# Reading a nanobody interface, mutation by mutation

The surface covered by this nanobody is a patch of short helical stretches and loops on a putative phosphopantetheine binding protein from Actinomycetes. One side mixes acidic residues with aromatic ones, while the other displays a leucine, a tryptophan and a tyrosine, flanked by threonines and a proline.

Target sequence, possibly one domain of the protein: MGNITTQEAQDWLIDKIAHRLGVEPSAVPPEQYFDELDLDSTEALILAGEMENWLGFELQTTALWYHPTIKDLAAHLAEEVAQRASA

Starting nanobody: QVQLVESGGGLVQPGGSLRLSCAASGIVSKRAIRGWYRQAPGKQRELVARSILPFLNEYADSVKGRFTISRDNDKSTVYLQMNSLKPEDTAVYYCNIDILNLETGEVYTSWGQGTQVTVSS

The two are predicted to dock like this:
Amino acid sequence: MGNITTQEAQDWLIDKIAHRLGVEPSAVPPEQYFDELDLDSTEALILAGEMENWLGFELQTTALWYHPTIKDLAAHLAEEVAQRASA
Amino acid sequence: QVQLVESGGGLVQPGGSLRLSCAASGIVSKRAIRGWYRQAPGKQRELVARSILPFLNEYADSVKGRFTISRDNDKSTVYLQMNSLKPEDTAVYYCNIDILNLETGEVYTSWGQGTQVTVSS
Repeated sequence: MGNITTQEAQDWLIDKIAHRLGVEPSAVPPEQYFDELDLDSTEALILAGEMENWLGFELQTTALWYHPTIKDLAAHLAEEVAQRASA
Repeated sequence: QVQLVESGGGLVQPGGSLRLSCAASGIVSKRAIRGWYRQAPGKQRELVARSILPFLNEYADSVKGRFTISRDNDKSTVYLQMNSLKPEDTAVYYCNIDILNLETGEVYTSWGQGTQVTVSS
């Protein structure tokens, strides 16, 4: 997996979350807190699996807790991909 | 700043069920991680279950499919439903919370006093 930008990660997250919630992407702003999403546990597991398949590595289960908005997580993902690419 | 009190422990036969409750004495952020840990005599305290987000829970392999963590929507209470109990589940069960200060990155942890669960015939 090559490097990704924060914006690419943010767009990916918004699209996947909007799909699972059955809403338009505009209803899922980057500042959205994960704990305010109306996801059930099954949908959350599906999203986690899709994200890990996309990235090629697993995230800590607490990643969404440390990076609690879509924007915060997107920035973290871009940094993590870059860090792994340079290792 | 937050006091946690566990309840619902006791003596139960193998195959039985118990429901543990952990009540907080104050307001607990919905973004706090709520956890259940256990410690058997002579063993290290181990994670049983964590509610990281309302939809994101984590379980020890030894309890998957038998135990369920849940949150009360309005009361800052966390529960552990324990089904199909086995003698190896015998331990003192502790609840905890972890609160993240987003400005500093520091984590504040509070622990309850523990409640005894004994599974024996």

All structures and changes in binding here come from computational prediction, and none is a laboratory measurement. Residues are numbered sequentially along each chain, without an antibody numbering scheme, and belong to the binder unless labelled as the target's.

Each variant is built on the reference, the best design so far, and compared with it. Mutations are carried forward only when their variant becomes the new reference.

## 1. Ile52Met and Asp98Gln

In the starting design, Ile52 of CDR2 rests against target Thr61 and Thr62, and Asp98 of CDR3 lies against target Trp65. Changing both is predicted to be strongly deleterious. The variant has no reliable binding arrangement, so its contacts cannot be read. Both replacements are longer and may crowd their neighbours, but either could be responsible.

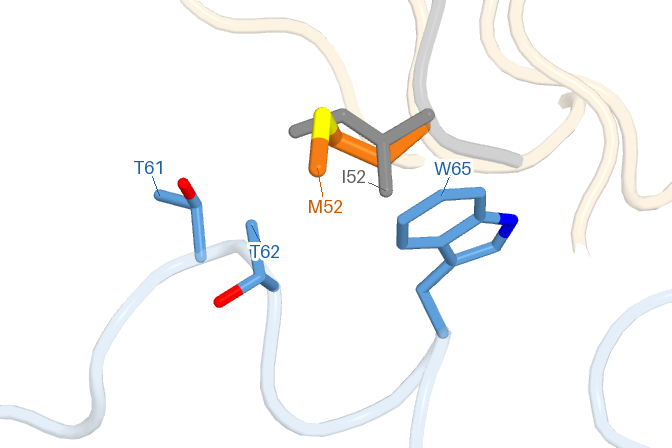
Ile52Met near target Thr61, Thr62 and Trp65, with the old side chain gray, the new one orange and target residues blue. These views use one predicted model apiece and draw its polar contacts as dashes; the description keeps to bonds found in a majority of the models.

## 2. Ile33Phe and Pro54Asn

Ile33 of CDR1 leans on target Trp65, while Pro54 of CDR2 only grazes target Asp35. The predicted effect is severely deleterious, and the nanobody cannot be placed with confidence. One possibility is that a phenyl ring is too bulky for the space beside the tryptophan, although the accompanying change could also disturb CDR2.

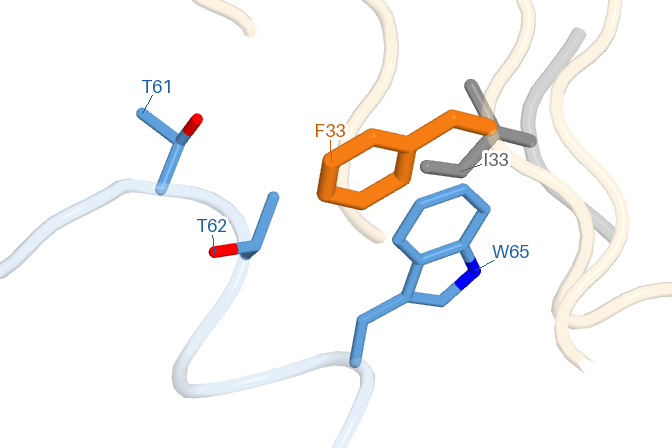
Ile33Phe with target Thr61, Thr62 and Trp65.

## 3. Ile52Ser and Asp98Leu

Here Ile52, the partner of target Thr61 and Thr62, becomes small and polar, and Asp98, next to target Trp65, becomes hydrophobic. This pair is predicted to be highly deleterious, with no trustworthy complex. Serine offers less nonpolar surface to the threonines, and leucine removes a charge that may help organize CDR3. Both explanations remain guesses.

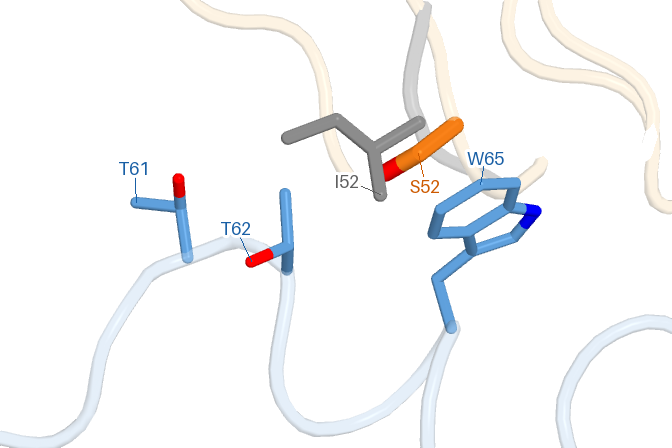
Ile52Ser, superimposed on the reference pose, with target Thr61, Thr62 and Trp65.

## 4. Lys30Asn and Ala32Val

Both mutations fall in CDR1, where Lys30 forms a salt bridge with target Glu36 and Ala32 just brushes target Trp65. A large deleterious effect is predicted, and the docking becomes uncertain. Asparagine is short and uncharged, so it cannot keep the salt bridge. That loss is a plausible cause, as is the extra bulk of valine.

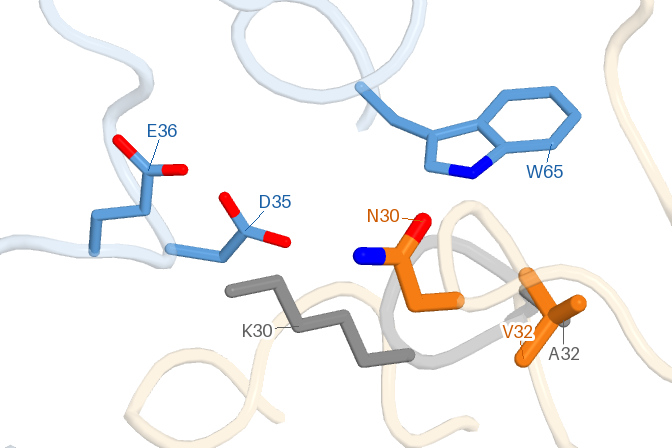
Lys30Asn and Ala32Val with target Asp35, Glu36 and Trp65.

## 5. Arg31Lys and Leu53Phe

Arg31 lies against target Tyr33 and Asp35, forms salt bridges with target Asp35 and Glu36, and makes a backbone hydrogen bond with target Trp65. Leu53, in CDR2, meets target Leu64.

The variant is predicted to be strongly deleterious and yields no dependable pose. Lysine keeps the charge but lacks the flat guanidinium group that lets arginine engage several partners at once. Phenylalanine may also be too large, so the blame cannot be assigned.

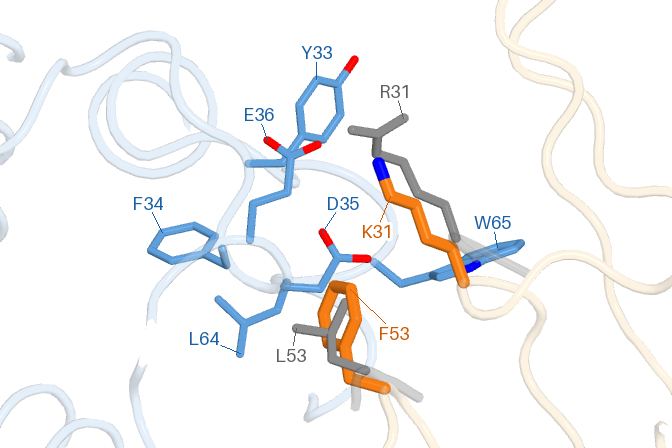
Arg31Lys and Leu53Phe with target Tyr33, Asp35, Glu36, Leu64 and Trp65.

## 6. Leu53Glu and Leu56Ser

Two CDR2 leucines turn polar: Leu53, which contacts target Leu64, and Leu56, which skims target Thr61. The prediction is again strongly deleterious, with the binder's position unresolved. A carboxylate is probably costly to bury against a leucine, especially near an acidic patch, though serine may contribute too.

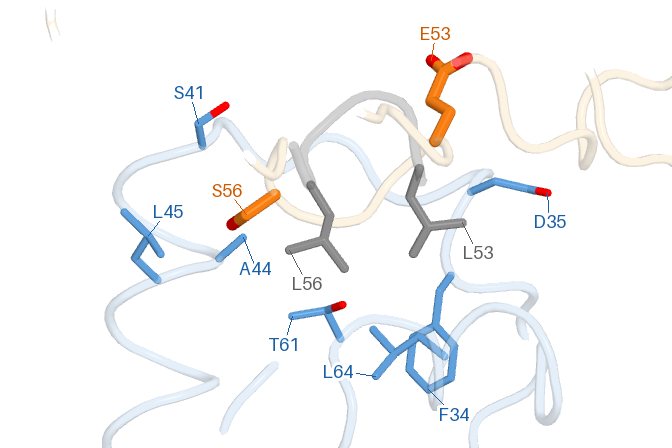
Leu53Glu and Leu56Ser, overlaid on the reference pose, with target Phe34, Asp35, Thr61 and Leu64.

## 7. Phe55His and Leu56Tyr

Phe55 of CDR2 nestles among target Phe34, Ala44 and Leu64 and makes a backbone hydrogen bond with target Ser41. Its neighbour Leu56 has only marginal contact with target Thr61. Together the mutations are predicted to be very deleterious, and no convincing complex emerges. Histidine may be too polar for this greasy spot, or tyrosine too large beside it.

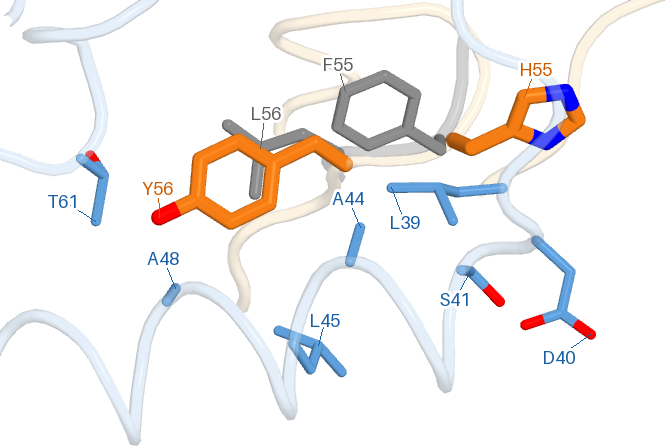
Phe55His and Leu56Tyr with target Ser41, Ala44, Leu45 and Thr61.

## 8. Pro54Arg and Val107Phe

Pro54 sits at the edge of contact with target Asp35, and Val107 of CDR3 presses against target Trp65. This combination is predicted to be heavily deleterious, leaving no credible pose to inspect. Phenylalanine might overfill the space around the tryptophan, but the paired result cannot tell us how either mutation behaves alone.

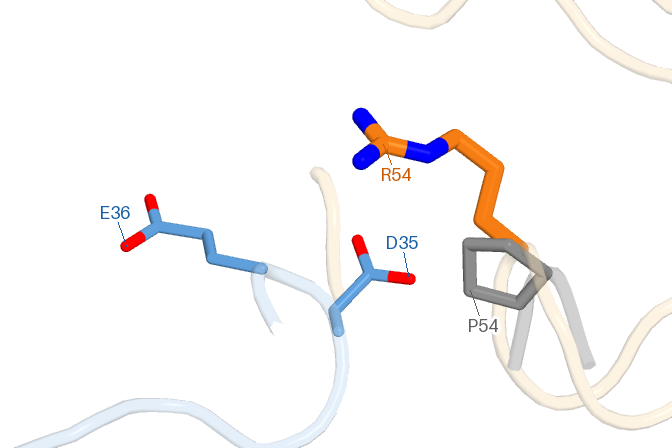
Pro54Arg with target Asp35 and Glu36.

## 9. Leu56Val and Leu100Phe

Leu56 lightly touches target Thr61, whereas Leu100 of CDR3 lies against both target Trp65 and Tyr66. Although both positions stay hydrophobic, the change is predicted to be strongly deleterious, and the binding mode is uncertain. Shape may therefore matter as well as hydrophobicity: an added ring need not fit well against the target's rings.

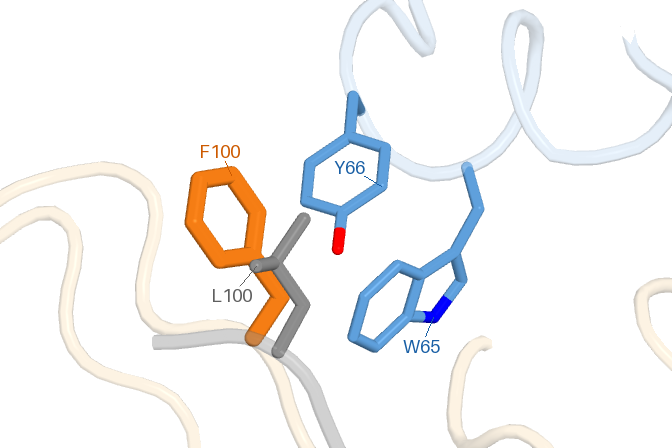
Leu100Phe with target Trp65 and Tyr66.

## 10. Ile52Leu and Ile99Phe

Ile52, against target Thr61 and Thr62, is swapped for its isomer, and Ile99 of CDR3, on the fringe of target Trp65, gains a ring. The pair is predicted to be sharply deleterious, without a reliable placement. Methionine, serine and leucine at position 52 have now all fared poorly. This hints at a preference for isoleucine's branching, but each came with a second mutation.

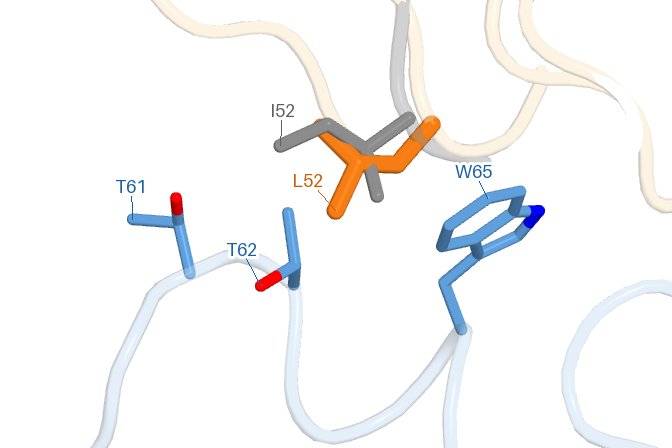
Ile52Leu, laid onto the reference pose, with target Thr61, Thr62 and Trp65.

## 11. Phe55Met and Leu102Arg

Phe55 contacts target Phe34, Ala44 and Leu64, with a backbone hydrogen bond to target Ser41. Leu102 of CDR3 rests on target Pro68. These mutations are predicted to be beneficial, and the variant becomes the reference.

Met55 keeps target Phe34 and picks up target Asp35, giving up the other contacts. Arg102 stays against target Pro68 and adds a hydrogen bond to the backbone of target Trp65. Elsewhere, Lys30 gains a salt bridge with target Asp35. Arginine plausibly suits its site because its hydrocarbon stem can replace leucine while its tip donates hydrogen bonds. Flexible methionine may let CDR2 settle differently, and the credit belongs to the pair.

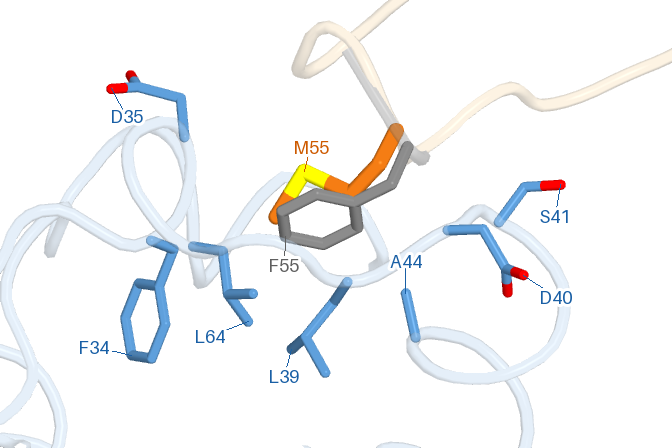
Phe55Met with target Phe34, Asp35, Ser41, Ala44 and Leu64.

## 12. Leu53Ile and Pro54Arg

In the new reference, Leu53 contacts target Leu64, and Pro54 lies against target Asp35. The predicted effect of changing both is beneficial, so these mutations join Met55 and Arg102 in the reference.

Ile53 retains target Leu64, while Arg54 hydrogen-bonds to the backbone of target Asp35, Leu37 and Leu39. Met55 now reaches target Ala44 as well. In exchange, Lys30 loses its salt bridge to target Asp35, and Glu58 of CDR2 loses a hydrogen bond to target Thr61.

Arginine is well suited to gathering backbone carbonyls, which may explain the gain. Yet Pro54Arg also appears in variant 8, so any benefit seems to depend on context: Val107 is intact here, and positions 53, 55 and 102 differ.

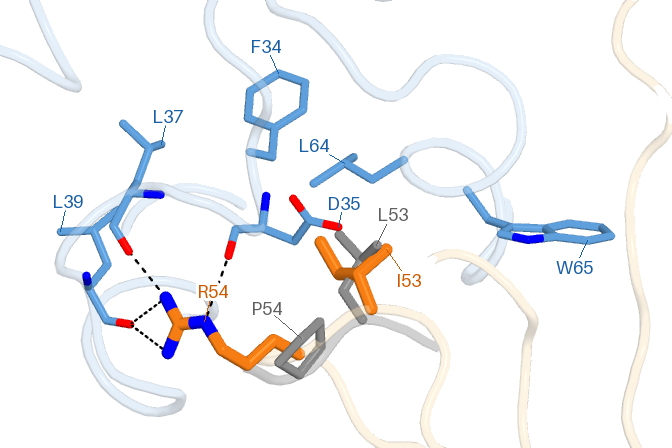
Leu53Ile and Pro54Arg with target Asp35, Leu37, Leu39 and Leu64.

## 13. Met55Phe and Arg102Leu

This variant restores two starting residues. Met55 currently touches target Phe34, Asp35 and Ala44, while Arg102 lies on target Pro68 and now hydrogen-bonds to the backbone of target Trp65 and Tyr66.

The reversal is predicted to be deleterious, and the reference stands. Phe55 contacts target Phe34 and Ala44 and regains the backbone hydrogen bond with target Ser41. Leu102 keeps target Pro68, but its side chain cannot donate hydrogen bonds, a likely reason for the decline. Met55 and Arg102 are thus favored in two backgrounds, though only as a pair.

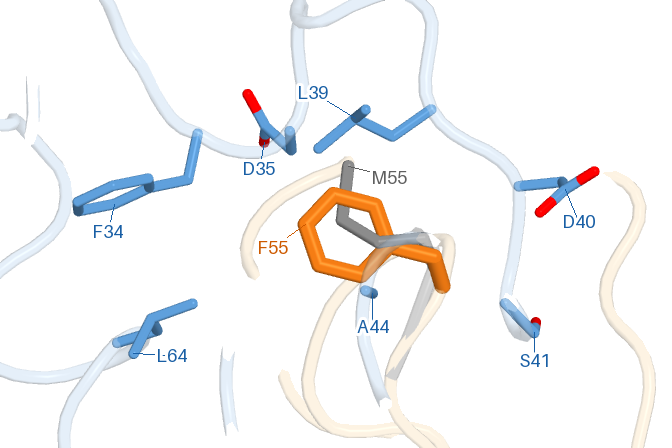
Met55Phe with target Phe34, Asp35, Ser41, Ala44 and Leu64.

## 14. Leu56Asp and Leu100Ile

Leu56 has by now settled against target Ala44 and Leu64, and Leu100 still adjoins target Trp65 and Tyr66. A strongly deleterious effect is predicted, with no well-defined complex. Aspartate would bring a charge to a nonpolar surface, and isoleucine's branch near the backbone might spoil the fit against the rings.

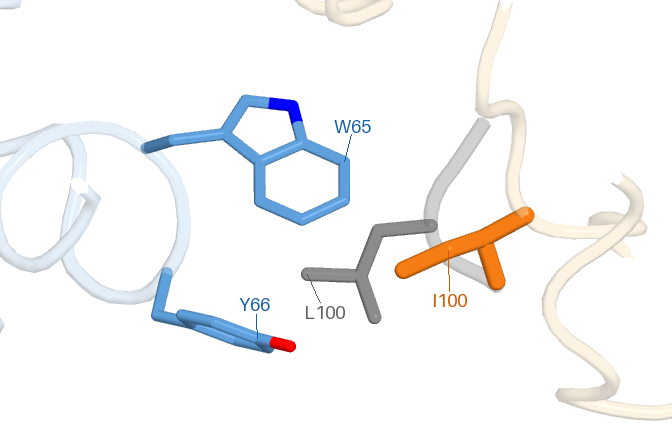
Leu100Ile, superimposed on the reference pose, with target Trp65 and Tyr66.

## 15. Arg50Leu and Ile53Thr

Arg50 of CDR2 makes only glancing contact with target Thr61 and Thr62, while Ile53 sits against target Leu64. The variant is predicted to be severely deleterious, and its pose is unreliable. Threonine keeps the branch but puts a hydroxyl at a hydrophobic contact. Arg50 might also support the loop in ways its target contacts do not reveal.

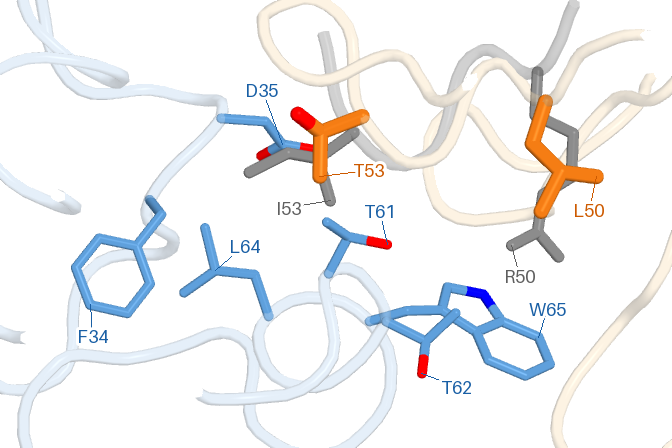
Ile53Thr and Arg50Leu with target Thr61, Thr62 and Leu64.

## 16. Ile33Asp and Arg54Lys

Ile33 borders target Trp65, and Arg54 hydrogen-bonds to the backbone of target Asp35, Leu37 and Leu39. Replacing them is predicted to be highly deleterious, and the binder has no assured position. Lysine's compact amino group probably cannot span the same carbonyls, and aspartate is a poor substitute for a nonpolar side chain against the tryptophan.

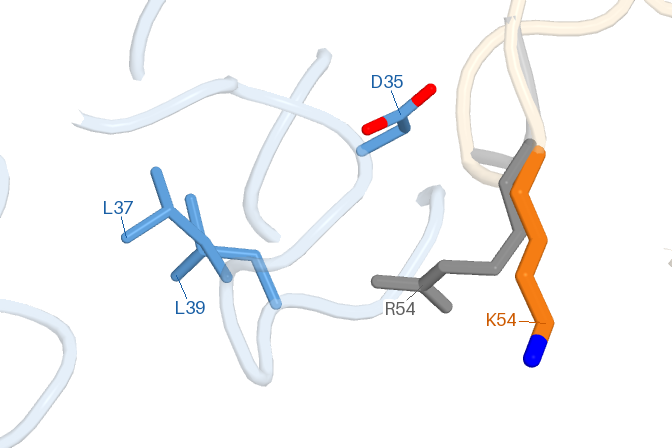
Arg54Lys with target Asp35, Leu37 and Leu39.

## 17. Ile99Trp and Val107Asp

Ile99 scarcely reaches target Trp65, whereas Val107 sits firmly against it. The predicted outcome is strongly deleterious. Trp99, despite its size, still only grazes target Trp65, and Asp107 makes merely faint contact with target Trp65 and Tyr66. The variant appears to surrender a hydrophobic contact and gain little in return.

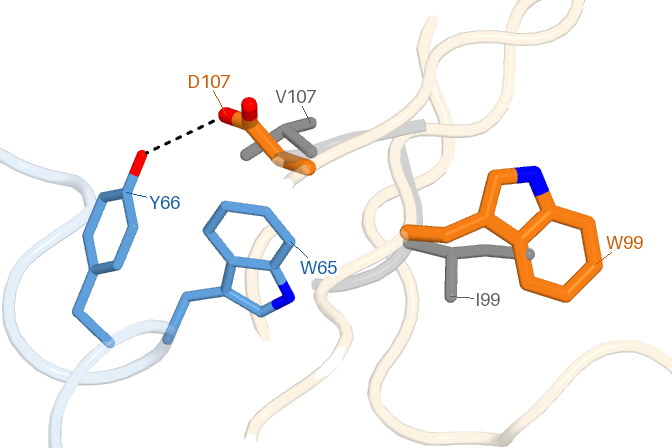
Val107Asp and Ile99Trp with target Trp65 and Tyr66.

## 18. Ile53Val and Glu58Ser

Ile53 contacts target Leu64, and Glu58 now only brushes target Thr61. Shortening both is predicted to be strongly deleterious. Val53 still meets target Leu64, while Ser58 has no consistent contact with the target. These small contact changes do not explain so large an effect.

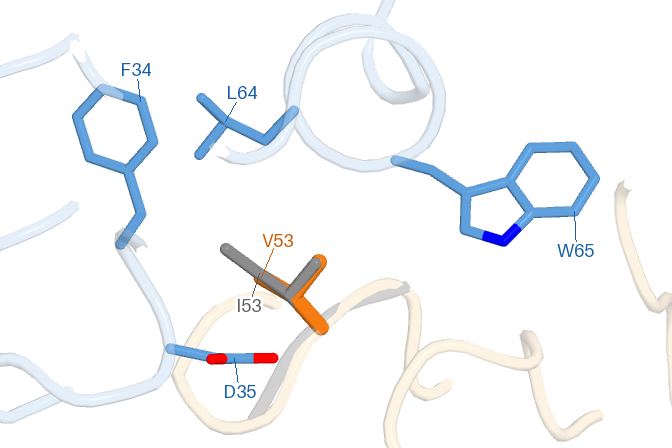
Ile53Val with target Phe34, Asp35, Leu64 and Trp65.

## The resulting design

The best design overall is variant 12, which carries Leu53Ile, Pro54Arg, Phe55Met and Leu102Arg. It is predicted to be a large improvement on the start, although its modelled interface is only moderately confident.

Final nanobody: QVQLVESGGGLVQPGGSLRLSCAASGIVSKRAIRGWYRQAPGKQRELVARSIIRMLNEYADSVKGRFTISRDNDKSTVYLQMNSLKPEDTAVYYCNIDILNRETGEVYTSWGQGTQVTVSS

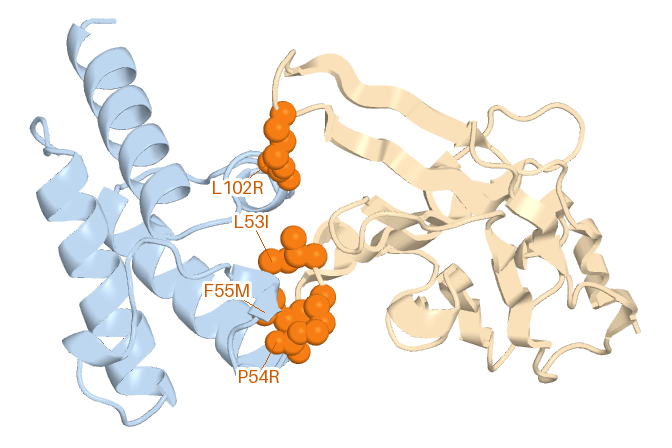
The whole final complex, with the target pale blue, the binder pale orange and side chains that differ from the start as orange spheres.

## What this target wants from a binder

Because the mutations come in pairs, preferences at single positions are inferences. The predictions favor aliphatic side chains around target Trp65: Ile33, Val107 and Leu100, the last also meeting target Tyr66. Asp98 borders the same tryptophan. In CDR2, they favor Ile52 against target Thr61, Ile53 against target Leu64, Met55 against target Phe34, Asp35 and Ala44, and Leu56 against target Ala44 and Leu64.

They also favor positive residues around this hydrophobic centre. Lys30 pairs with target Glu36, and Arg31 with target Asp35 and Glu36. Arg54 reaches the backbone of target Asp35, Leu37 and Leu39, while Arg102 reaches that of target Trp65 and Tyr66 and covers target Pro68.

The predictions argue against new aromatic rings crowding the tryptophan, polar or acidic replacements at the hydrophobic contacts, and lysine in place of Arg31 or Arg54. Even small changes of shape call for caution, since the favored design offers closely fitted aliphatic side chains, flanked by arginines that reach the target's carboxylates and backbone.